# Interface mutations in a minibinder against a bacterial YdhG-like domain-containing protein

Target, a bacterial YdhG-like domain-containing protein: MTADEVDAYLALLEEPKKSTLEALRRSILEVVPDAQECISYGMPAFRVGGKVVAGFAAFTNHLAYLPHSGTVLADLGDALEDYEHTSGSLHFAVDQPLPDELVRRLVEAKLARLG

Starting minibinder, 94 residues: MNLEGLSIEDQVEEVFDYIAMMLNVVKEEDEEGAEKESKNFIKDIEEVMKNVDKKKFRKKYKKKVRDFKKKVKKLKGRQRKFAKEALKILEKVL

A model of the two together, with the target as the first chain:
């Protein structure tokens, strides 16, 4: 049911946004295969134990990874050197998937803060 | 925010994490989408804060709210509008 909502979100996207976020979705689920997918405030999110550990969104001119944390992005430091980011959003180009290893570090950093 | 099964303390942490995210959403989303999602989130903040222990909240988050207030003064447009609404609710608990 909740994965169907993420499917619906992605189905509305044009390429390359759709394929790029499909790659991110897959990369997140490789880190947290038991995550429950949902839509939170109009955007895909991934929950483990009821807590959101990752999310993403498509915007007009870029994509965003959403760490659902004010500190995860700062903690990664130099690993994010090539990416525009704020405290709560990591931006990437619509046709440039985030590397799987970076996604793993982002998700694991949030998980470490939870427990 | 799906808050089922979370303690009030975890719900408060989610509020702060979502504020950071929502600042970017309201900046980037079209005006209608940004307005809708920010209003839904503000309602959820209100619901969470009704249930907090004020003494515990002040002890743990007073500095974080003060720092957020400083950030709000530097924001413009939709970000500032959203942030002022969120700040107002947080300050009621202090």
């Amino acid at each position: 049911m909740t994965a169907d909502e993420v499917d619906a979100y992605l189905a509305l996207l044009e390429e390359p946004k759709k394929s790029t976020l499909e790659a991110l979705r897959r990369s997140i689920l490789e880190v947290v295969p038991d995550a429950q997918e949902c839509i939170s405030y109009g955007m895909p999110a991934f929950r483990v134990g009821g807590k959101v550990v990752a999310g993403f969104a498509a915007f007009t001119n870029h994509l965003a990874y959403l760490p659902h944390s004010g500190t995860v992005l700062a903690d990664l430091g130099d690993a994010l050197e090539d990416y525009e980011h704020t405290s709560g959003s990591l931006h990437f180009a619509v046709d440039q998937p985030l590397p799987d290893e970076l996604v793993r570090r982002l998700v694991e950093a949030k998980l470490a803060r939870l427990g | 925010m799906n808050l089922e099964g979370l303690s009030i303390e975890d719900q408060v942490e989610e509020v702060f994490d979502y504020i950071a995210m929502m600042l970017n959403v309201v900046k980037e989303e079209d005006e209608e989408g940004a307005e809708k999602e920010s209003k839904n989130f503000i309602k959820d903040i209100e619901e969470v804060m009704k249930n907090v222990d004020k003494k515990k909240f002040r002890k743990k988050y007073k500095k974080k709210v003060r720092d957020f207030k400083k950030k709000v003064k530097k924001l413009k447009g939709r970000q500032r509008k959203f942030a002022k609404e969120a700040l107002k609710i947080l300050e009621k608990v202090l």

In the starting model, binder helix 1 ran from target Lys51, past Lys110, His68, Leu66 and Met43, to Ser89, Phe59 and His62. The binder's N-terminus and helix 2 gathered around target Tyr41. All structures and binding changes described here were predicted by computation, not observed experimentally. Each trial mutated the best binder so far, called the parent, and was compared with it.

## Trial 1: p.Glu28Tyr

Binder Glu28, on helix 1, rested against target Phe59 and His62 and was changed to tyrosine. The predicted effect was negative. The variant could not be placed reliably on the target, so no contacts were available to explain the result.

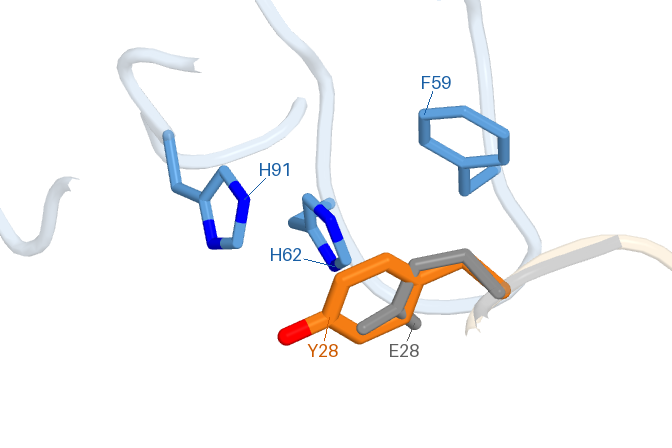
p.Glu28Tyr overlaid on the parent's pose, with the old side chain gray, the new one orange, and target Phe59, His62 and His91 blue. These views use one predicted model apiece and draw its polar contacts as dashes; a bond that most other predictions lack is treated as absent in the text.

## Trial 2: p.Glu37Met

Methionine replaced binder Glu37, a helix 2 residue touching target Tyr41. This mutation was predicted to weaken binding. No dependable binding mode emerged, leaving the role of the uncharged side chain unclear.

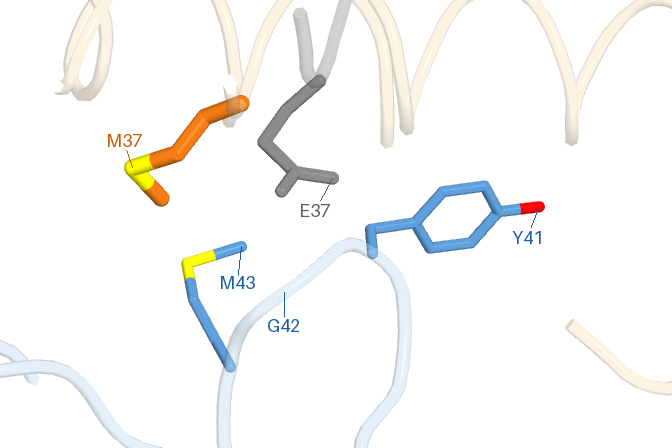
p.Glu37Met beside target Tyr41, Gly42 and Met43.

## Trial 3: p.Asp10Arg

Binder Asp10, which formed a salt bridge from helix 1 to target Lys51, became arginine. The variant was inferior by the score, and its placement was uncertain. Reversing the charge probably turned attraction to the lysine into repulsion.

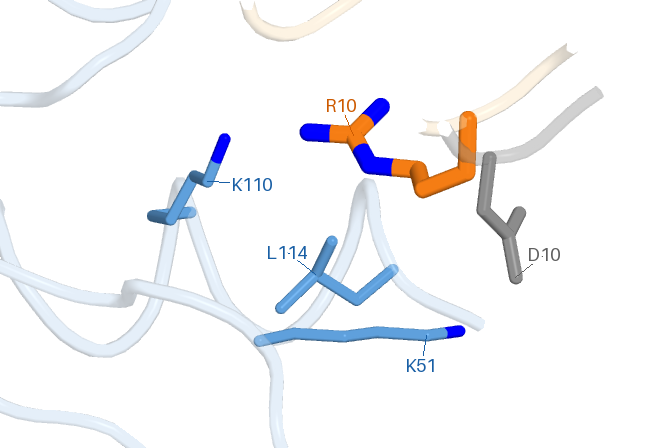
p.Asp10Arg with target Lys51, Lys110 and Leu114.

## Trial 4: p.Glu28Asp

Binder Glu28, in contact with target Phe59 and His62, was shortened to aspartate. The change was predicted to be harmless but offered no clear gain, so the parent was retained. The binder sat differently, with its Asp28 against target Lys51 and making backbone-mediated hydrogen bonds with target Lys51 and Val52. The tie therefore did not show that aspartate suited the original location.

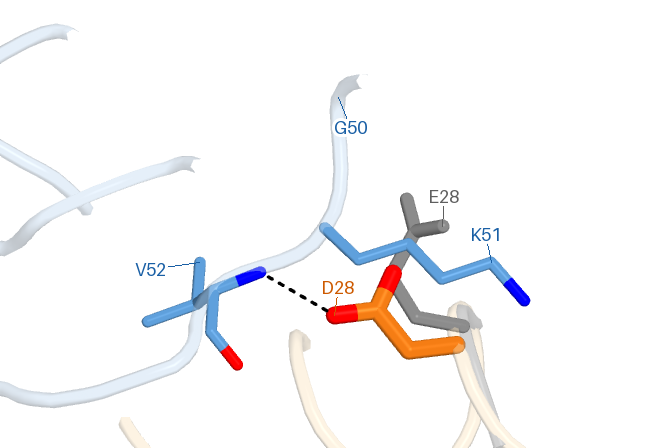
p.Glu28Asp near target Gly50, Lys51 and Val52, with the parent overlaid on the new pose.

## Trial 5: p.Asn24Asp

On helix 1, binder Asn24 hydrogen-bonded to target Thr86 and touched Ser89. Its replacement by aspartate was predicted to strengthen binding greatly, and the variant became the parent. Asp24 hydrogen-bonded to target Ser89 and His91, while binder Asn2 gained a bond to the backbone of target Gly50. Because the two side chains are similar in size, the gain probably came from the charge: a carboxylate is a strong acceptor for serine and histidine donors.

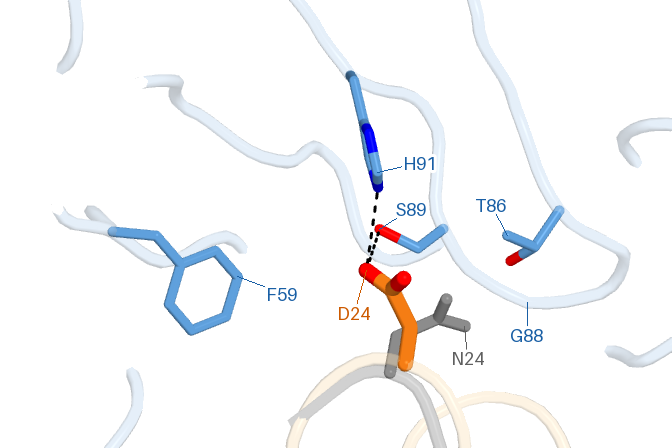
p.Asn24Asp among target Thr86, Ser89 and His91.

## Trial 6: p.Ala20Val + p.Phe41Ala

Binder Ala20 on helix 1, which grazed target Gly70, Ser87 and Gly88, became valine, while binder Phe41 on helix 2, which lay against target Tyr41, became alanine. The pair was predicted to be very harmful, and no reliable complex resulted. Crowding by valine or loss of the aromatic contact could have been responsible, but the two were not separated.

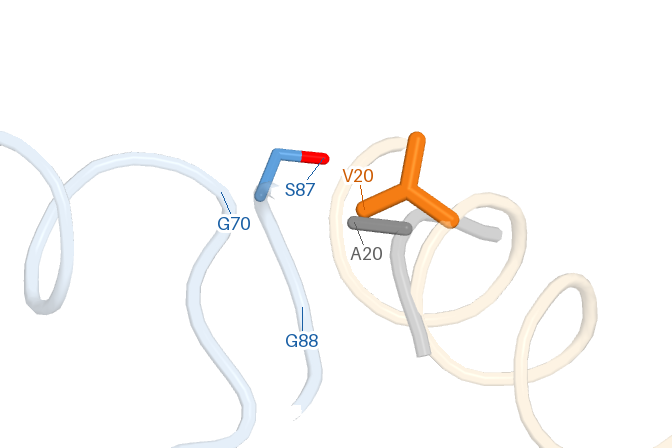
p.Ala20Val overlaid on the parent's pose near target Gly70, Ser87 and Gly88.

## Trial 7: p.Asp17Ser

Serine replaced binder Asp17, a helix 1 residue that touched target His68 and Ser69 and formed a salt bridge with Lys110. The predicted effect was strongly negative. The binder adopted another pose, in which its Ser17 met target Met43. Losing the charge pair likely removed an anchor that positioned the helix.

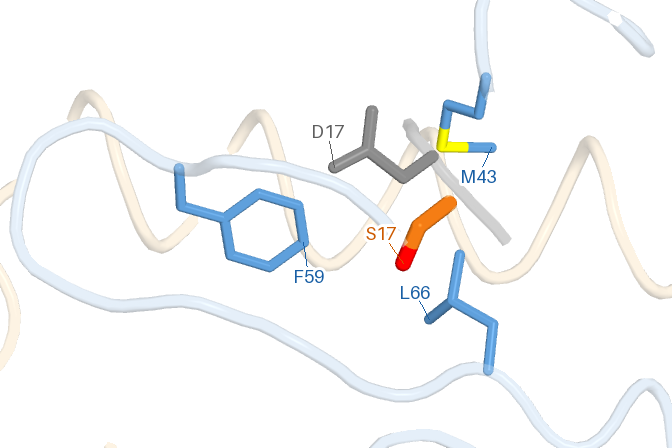
p.Asp17Ser near target Met43, Phe59 and Leu66, with the parent overlaid on the new pose.

## Trial 8: p.Glu28Val

Binder Glu28, still against target Phe59 and His62, was changed to valine. By the score, this variant was far inferior. Val28 kept both neighbors, but binder Asn2 lost its bond to target Gly50, and binder Asp44 no longer packed against target Tyr41. Valine's poor helix propensity may have contributed, although the local contacts did not explain the drop.

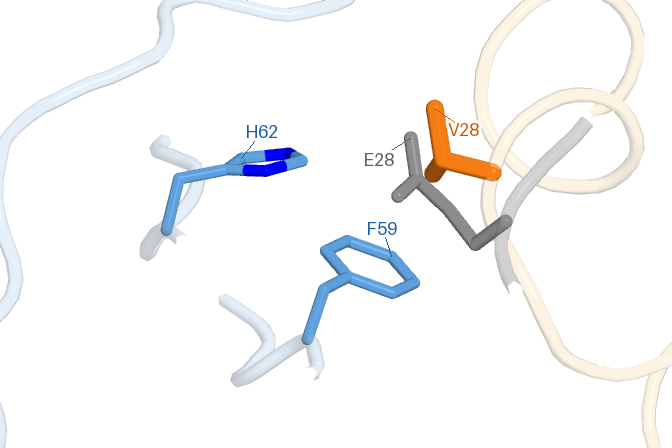
p.Glu28Val beside target Phe59 and His62.

## Trial 9: p.Glu14Phe

Binder Glu14 reached from helix 1 to hydrogen-bond with the backbone of target Val52. Phenylalanine in its place was predicted to weaken binding sharply. The binder's position was unresolved, but the bulky ring could not have made that bond and may have fitted poorly.

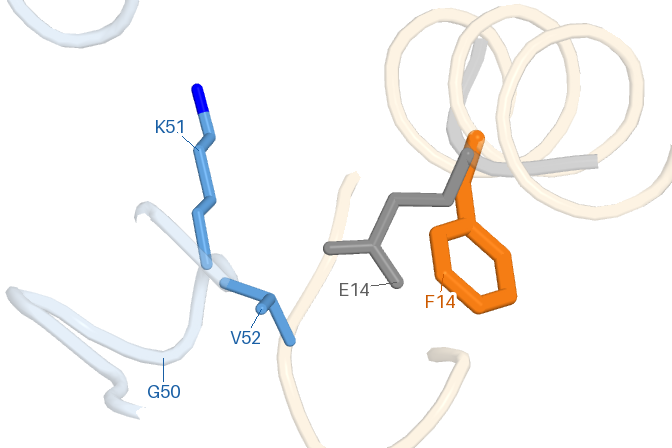
p.Glu14Phe overlaid on the parent's pose near target Gly50, Lys51 and Val52.

## Trial 10: p.Glu28Asp

Binder Glu28, next to target Phe59 and His62, was again shortened to aspartate, now in the parent carrying Asp24. The mutation was predicted to be very harmful, and it gave no trustworthy pose to show why. The contrast with trial 4 indicated that one mutation could fare differently in different parents.

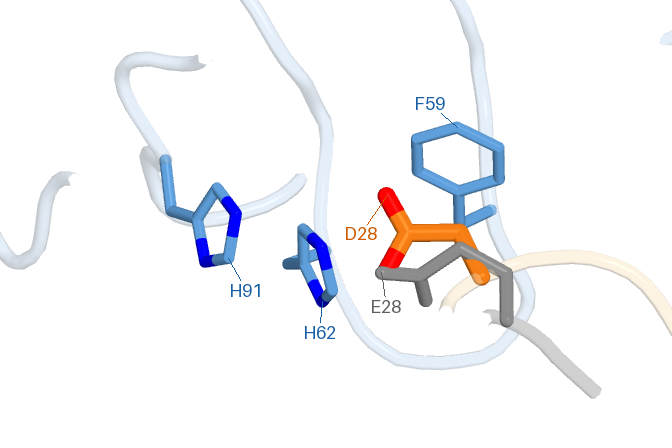
p.Glu28Asp overlaid on the parent's pose near target Phe59, His62 and His91.

## Trial 11: p.Glu28Tyr + p.Glu37Lys

Binder Glu28, against target Phe59 and His62, became tyrosine, and binder Glu37, against target Tyr41, became lysine. The variant was superior by the score, and both mutations were carried forward.

Each kept its earlier neighbors, with Tyr28 adding target His91 and Lys37 adding target Gly42 and Met43. Packing against target Tyr41 was gained by binder Met22 and lost by binder Asp44, and binder Asn2 lost its bond to target Gly50. A ring among target rings and a long lysine chain plausibly enlarged the interface. Neither could be credited separately, and since p.Glu28Tyr alone had been unfavorable in trial 1, any benefit from it apparently depended on context.

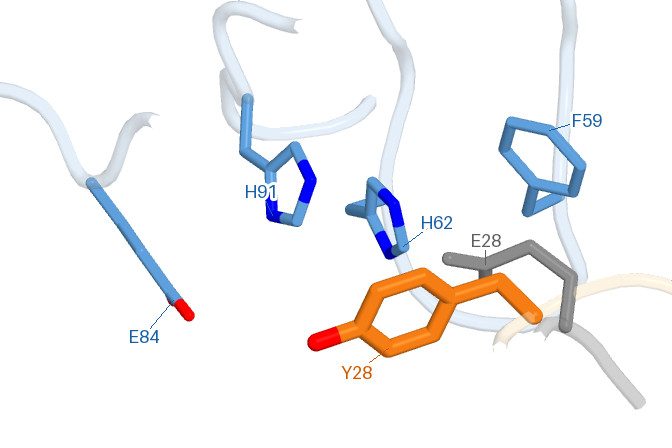
p.Glu28Tyr among target Phe59, His62, Glu84 and His91.

## Trial 12: p.Tyr18Glu

Binder Tyr18 on helix 1, which hydrogen-bonded to target Ser40 and touched Tyr41 and His68, was replaced by glutamate. The predicted effect was positive, making this the new parent. Glu18 gave up the first two partners but touched and hydrogen-bonded to target His68, and binder Asp17 gained a bond to the backbone of target Gly70. Better polar pairing with this target loop probably outweighed the loss of the ring.

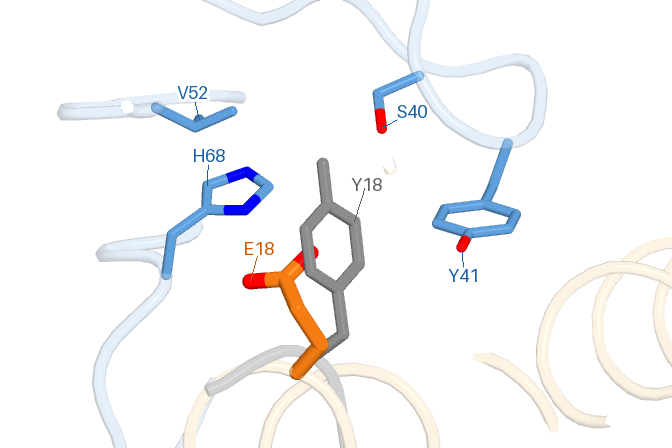
p.Tyr18Glu with target Ser40, Tyr41, Val52 and His68.

## Trial 13: p.Met21Tyr

Tyrosine replaced binder Met21, which nestled between target Met43, Leu66 and His68 from helix 1. Binding was predicted to weaken greatly. Tyr21 kept those neighbors and hydrogen-bonded to the backbone of target Ser40. Binder Asp24 gained a bond to target Thr86, while binder Lys37 lost contact with target Met43. These contacts did not account for the penalty, though a rigid ring may have fitted this largely hydrophobic patch less well than flexible methionine.

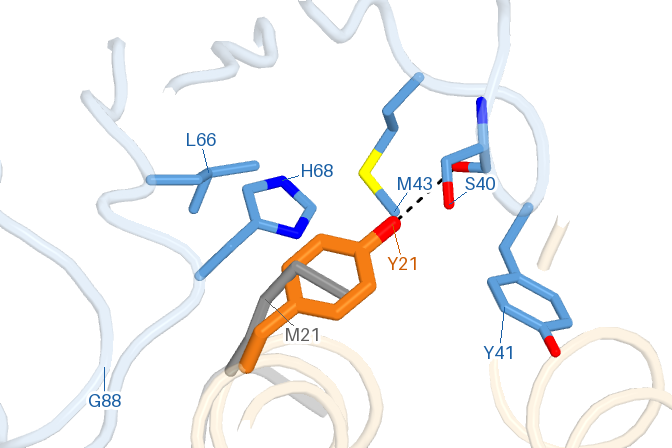
p.Met21Tyr among target Ser40, Met43, Leu66 and His68.

## Trial 14: p.Asp17Leu

Binder Asp17, now engaging target His68, Ser69, Gly70 and Lys110, was changed to leucine. The variant was far inferior by the score and lacked a well-defined pose. Leucine could supply neither the salt bridge nor the hydrogen bond, a likely cause consistent with trial 7.

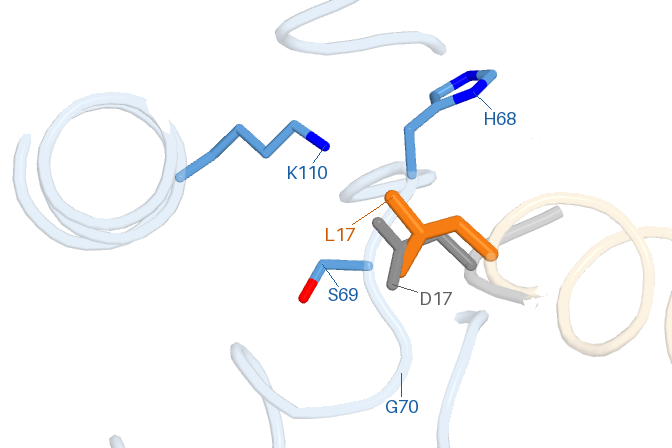
p.Asp17Leu overlaid on the parent's pose near target His68, Ser69, Gly70 and Lys110.

## Trial 15: p.Asp24Asn + p.Lys37Glu

Binder Asp24, bonded to target Ser89 and His91, and binder Lys37, lying along target Tyr41 and Met43, reverted to their starting identities. The predicted effect was strongly negative. Asn24 kept both hydrogen bonds but no longer packed against target His91, and Glu37 touched only target Tyr41. This fitted the idea that charge at position 24 mattered beyond the mere presence of those bonds, although neither reversion was isolated.

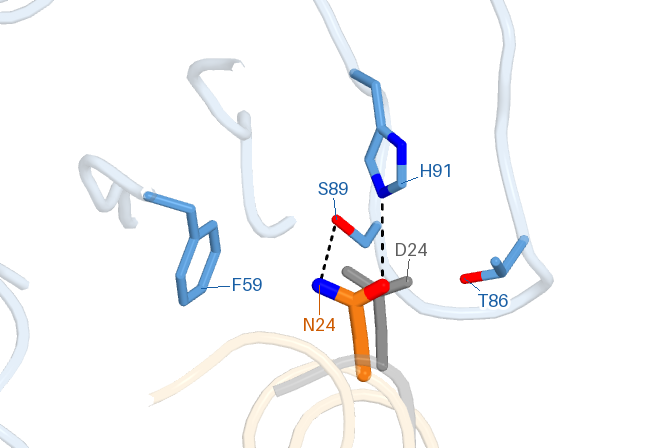
p.Asp24Asn with target Thr86, Ser89 and His91.

## Trial 16: p.Val25Phe + p.Tyr28Asp

On helix 1, binder Val25, touching target Met43, became phenylalanine, and binder Tyr28, against target Phe59, His62 and His91, became aspartate. Together they were predicted to be very harmful. Phe25 reached target Met43, Phe59 and Leu66, whereas Asp28 only brushed target His62. Binder Asp24 gained contact with target Thr86, but binder Asn2 left target Arg47 and binder Asp17 lost its bond to target Gly70. Either added bulk at position 25 or the missing ring at 28 might have unsettled the helix.

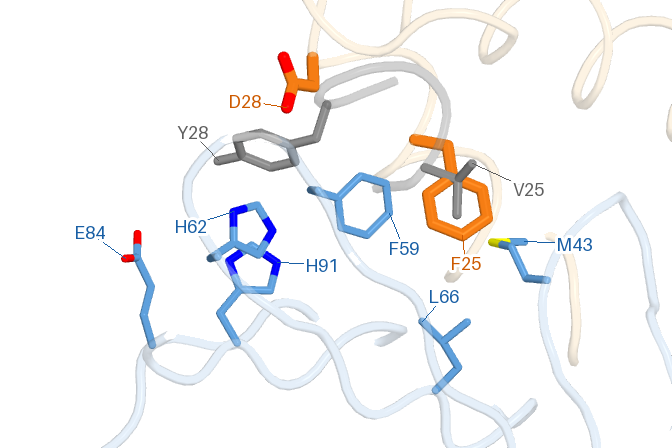
p.Val25Phe + p.Tyr28Asp with target Met43, Phe59, His62, Leu66 and His91.

## Trial 17: p.Glu14Trp + p.Asp17Gln

Binder Glu14, by now only skimming target Lys51 and Val52, became tryptophan. Binder Asp17, paired with target Lys110 and the loop from His68 to Gly70, became glutamine. The combination was predicted to weaken binding severely.

Trp14 lay against target Tyr41. Gln17 still touched target His68 and Ser69, but lost the Gly70 bond and traded the Lys110 salt bridge for a hydrogen bond. Binder Met1 lost its backbone bond to target Tyr41, and binder Asn2 and Lys37 parted from target Arg47 and Met43, respectively. Lost charge at position 17 was a plausible cause, but the large ring at 14 could also have contributed.

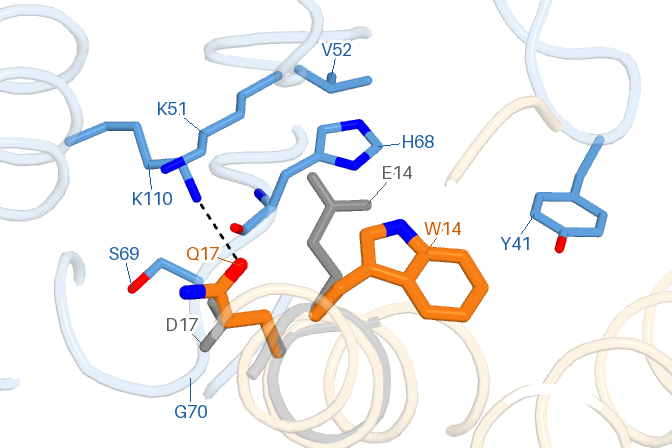
p.Glu14Trp + p.Asp17Gln with target Tyr41, Lys51, His68, Gly70 and Lys110.

## The best design and the target's preferences

The best design, from trial 12, carried p.Tyr18Glu + p.Asn24Asp + p.Glu28Tyr + p.Glu37Lys. It was far superior to the start by the score, and its interface was predicted with confidence.

Final sequence: MNLEGLSIEDQVEEVFDEIAMMLDVVKYEDEEGAEKKSKNFIKDIEEVMKNVDKKKFRKKYKKKVRDFKKKVKKLKGRQRKFAKEALKILEKVL

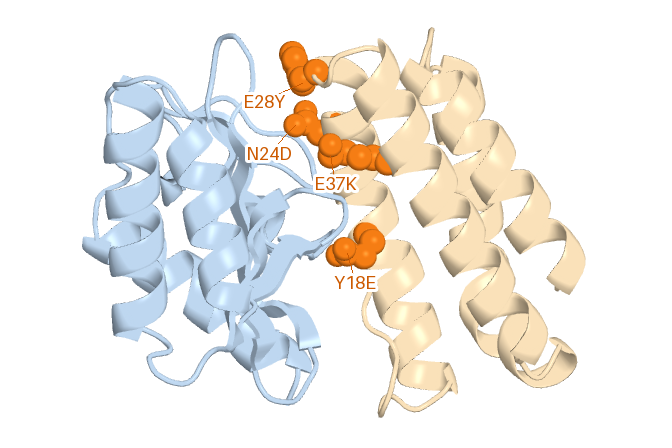
The whole final complex, with the target pale blue, the binder pale orange and the side chains that differ from the start as orange spheres.

The predictions favored acidic residues along binder helix 1: Asp10 for target Lys51, Asp17 for target Lys110 and the Gly70 backbone, Glu18 for target His68, and Asp24 for target Ser89 and His91. Among them, nonpolar binder Met21 and Val25 covered the patch around target Met43. An aromatic binder Tyr28, facing target Phe59, His62 and His91, was favored in combination with a long binder Lys37 beside target Tyr41 and Met43. Binder Met1, Met22, Asn40, Phe41 and Asp44 completed the packing and hydrogen bonding around target Tyr41.

The predictions argued against reversing the charge at binder position 10, removing it at 17, placing rings at 14 or 21, and using short side chains at 28 once Asp24 was present. Larger residues at 20 or 25 and loss of the binder's Phe41 ring were also disfavored, though only as parts of double mutations.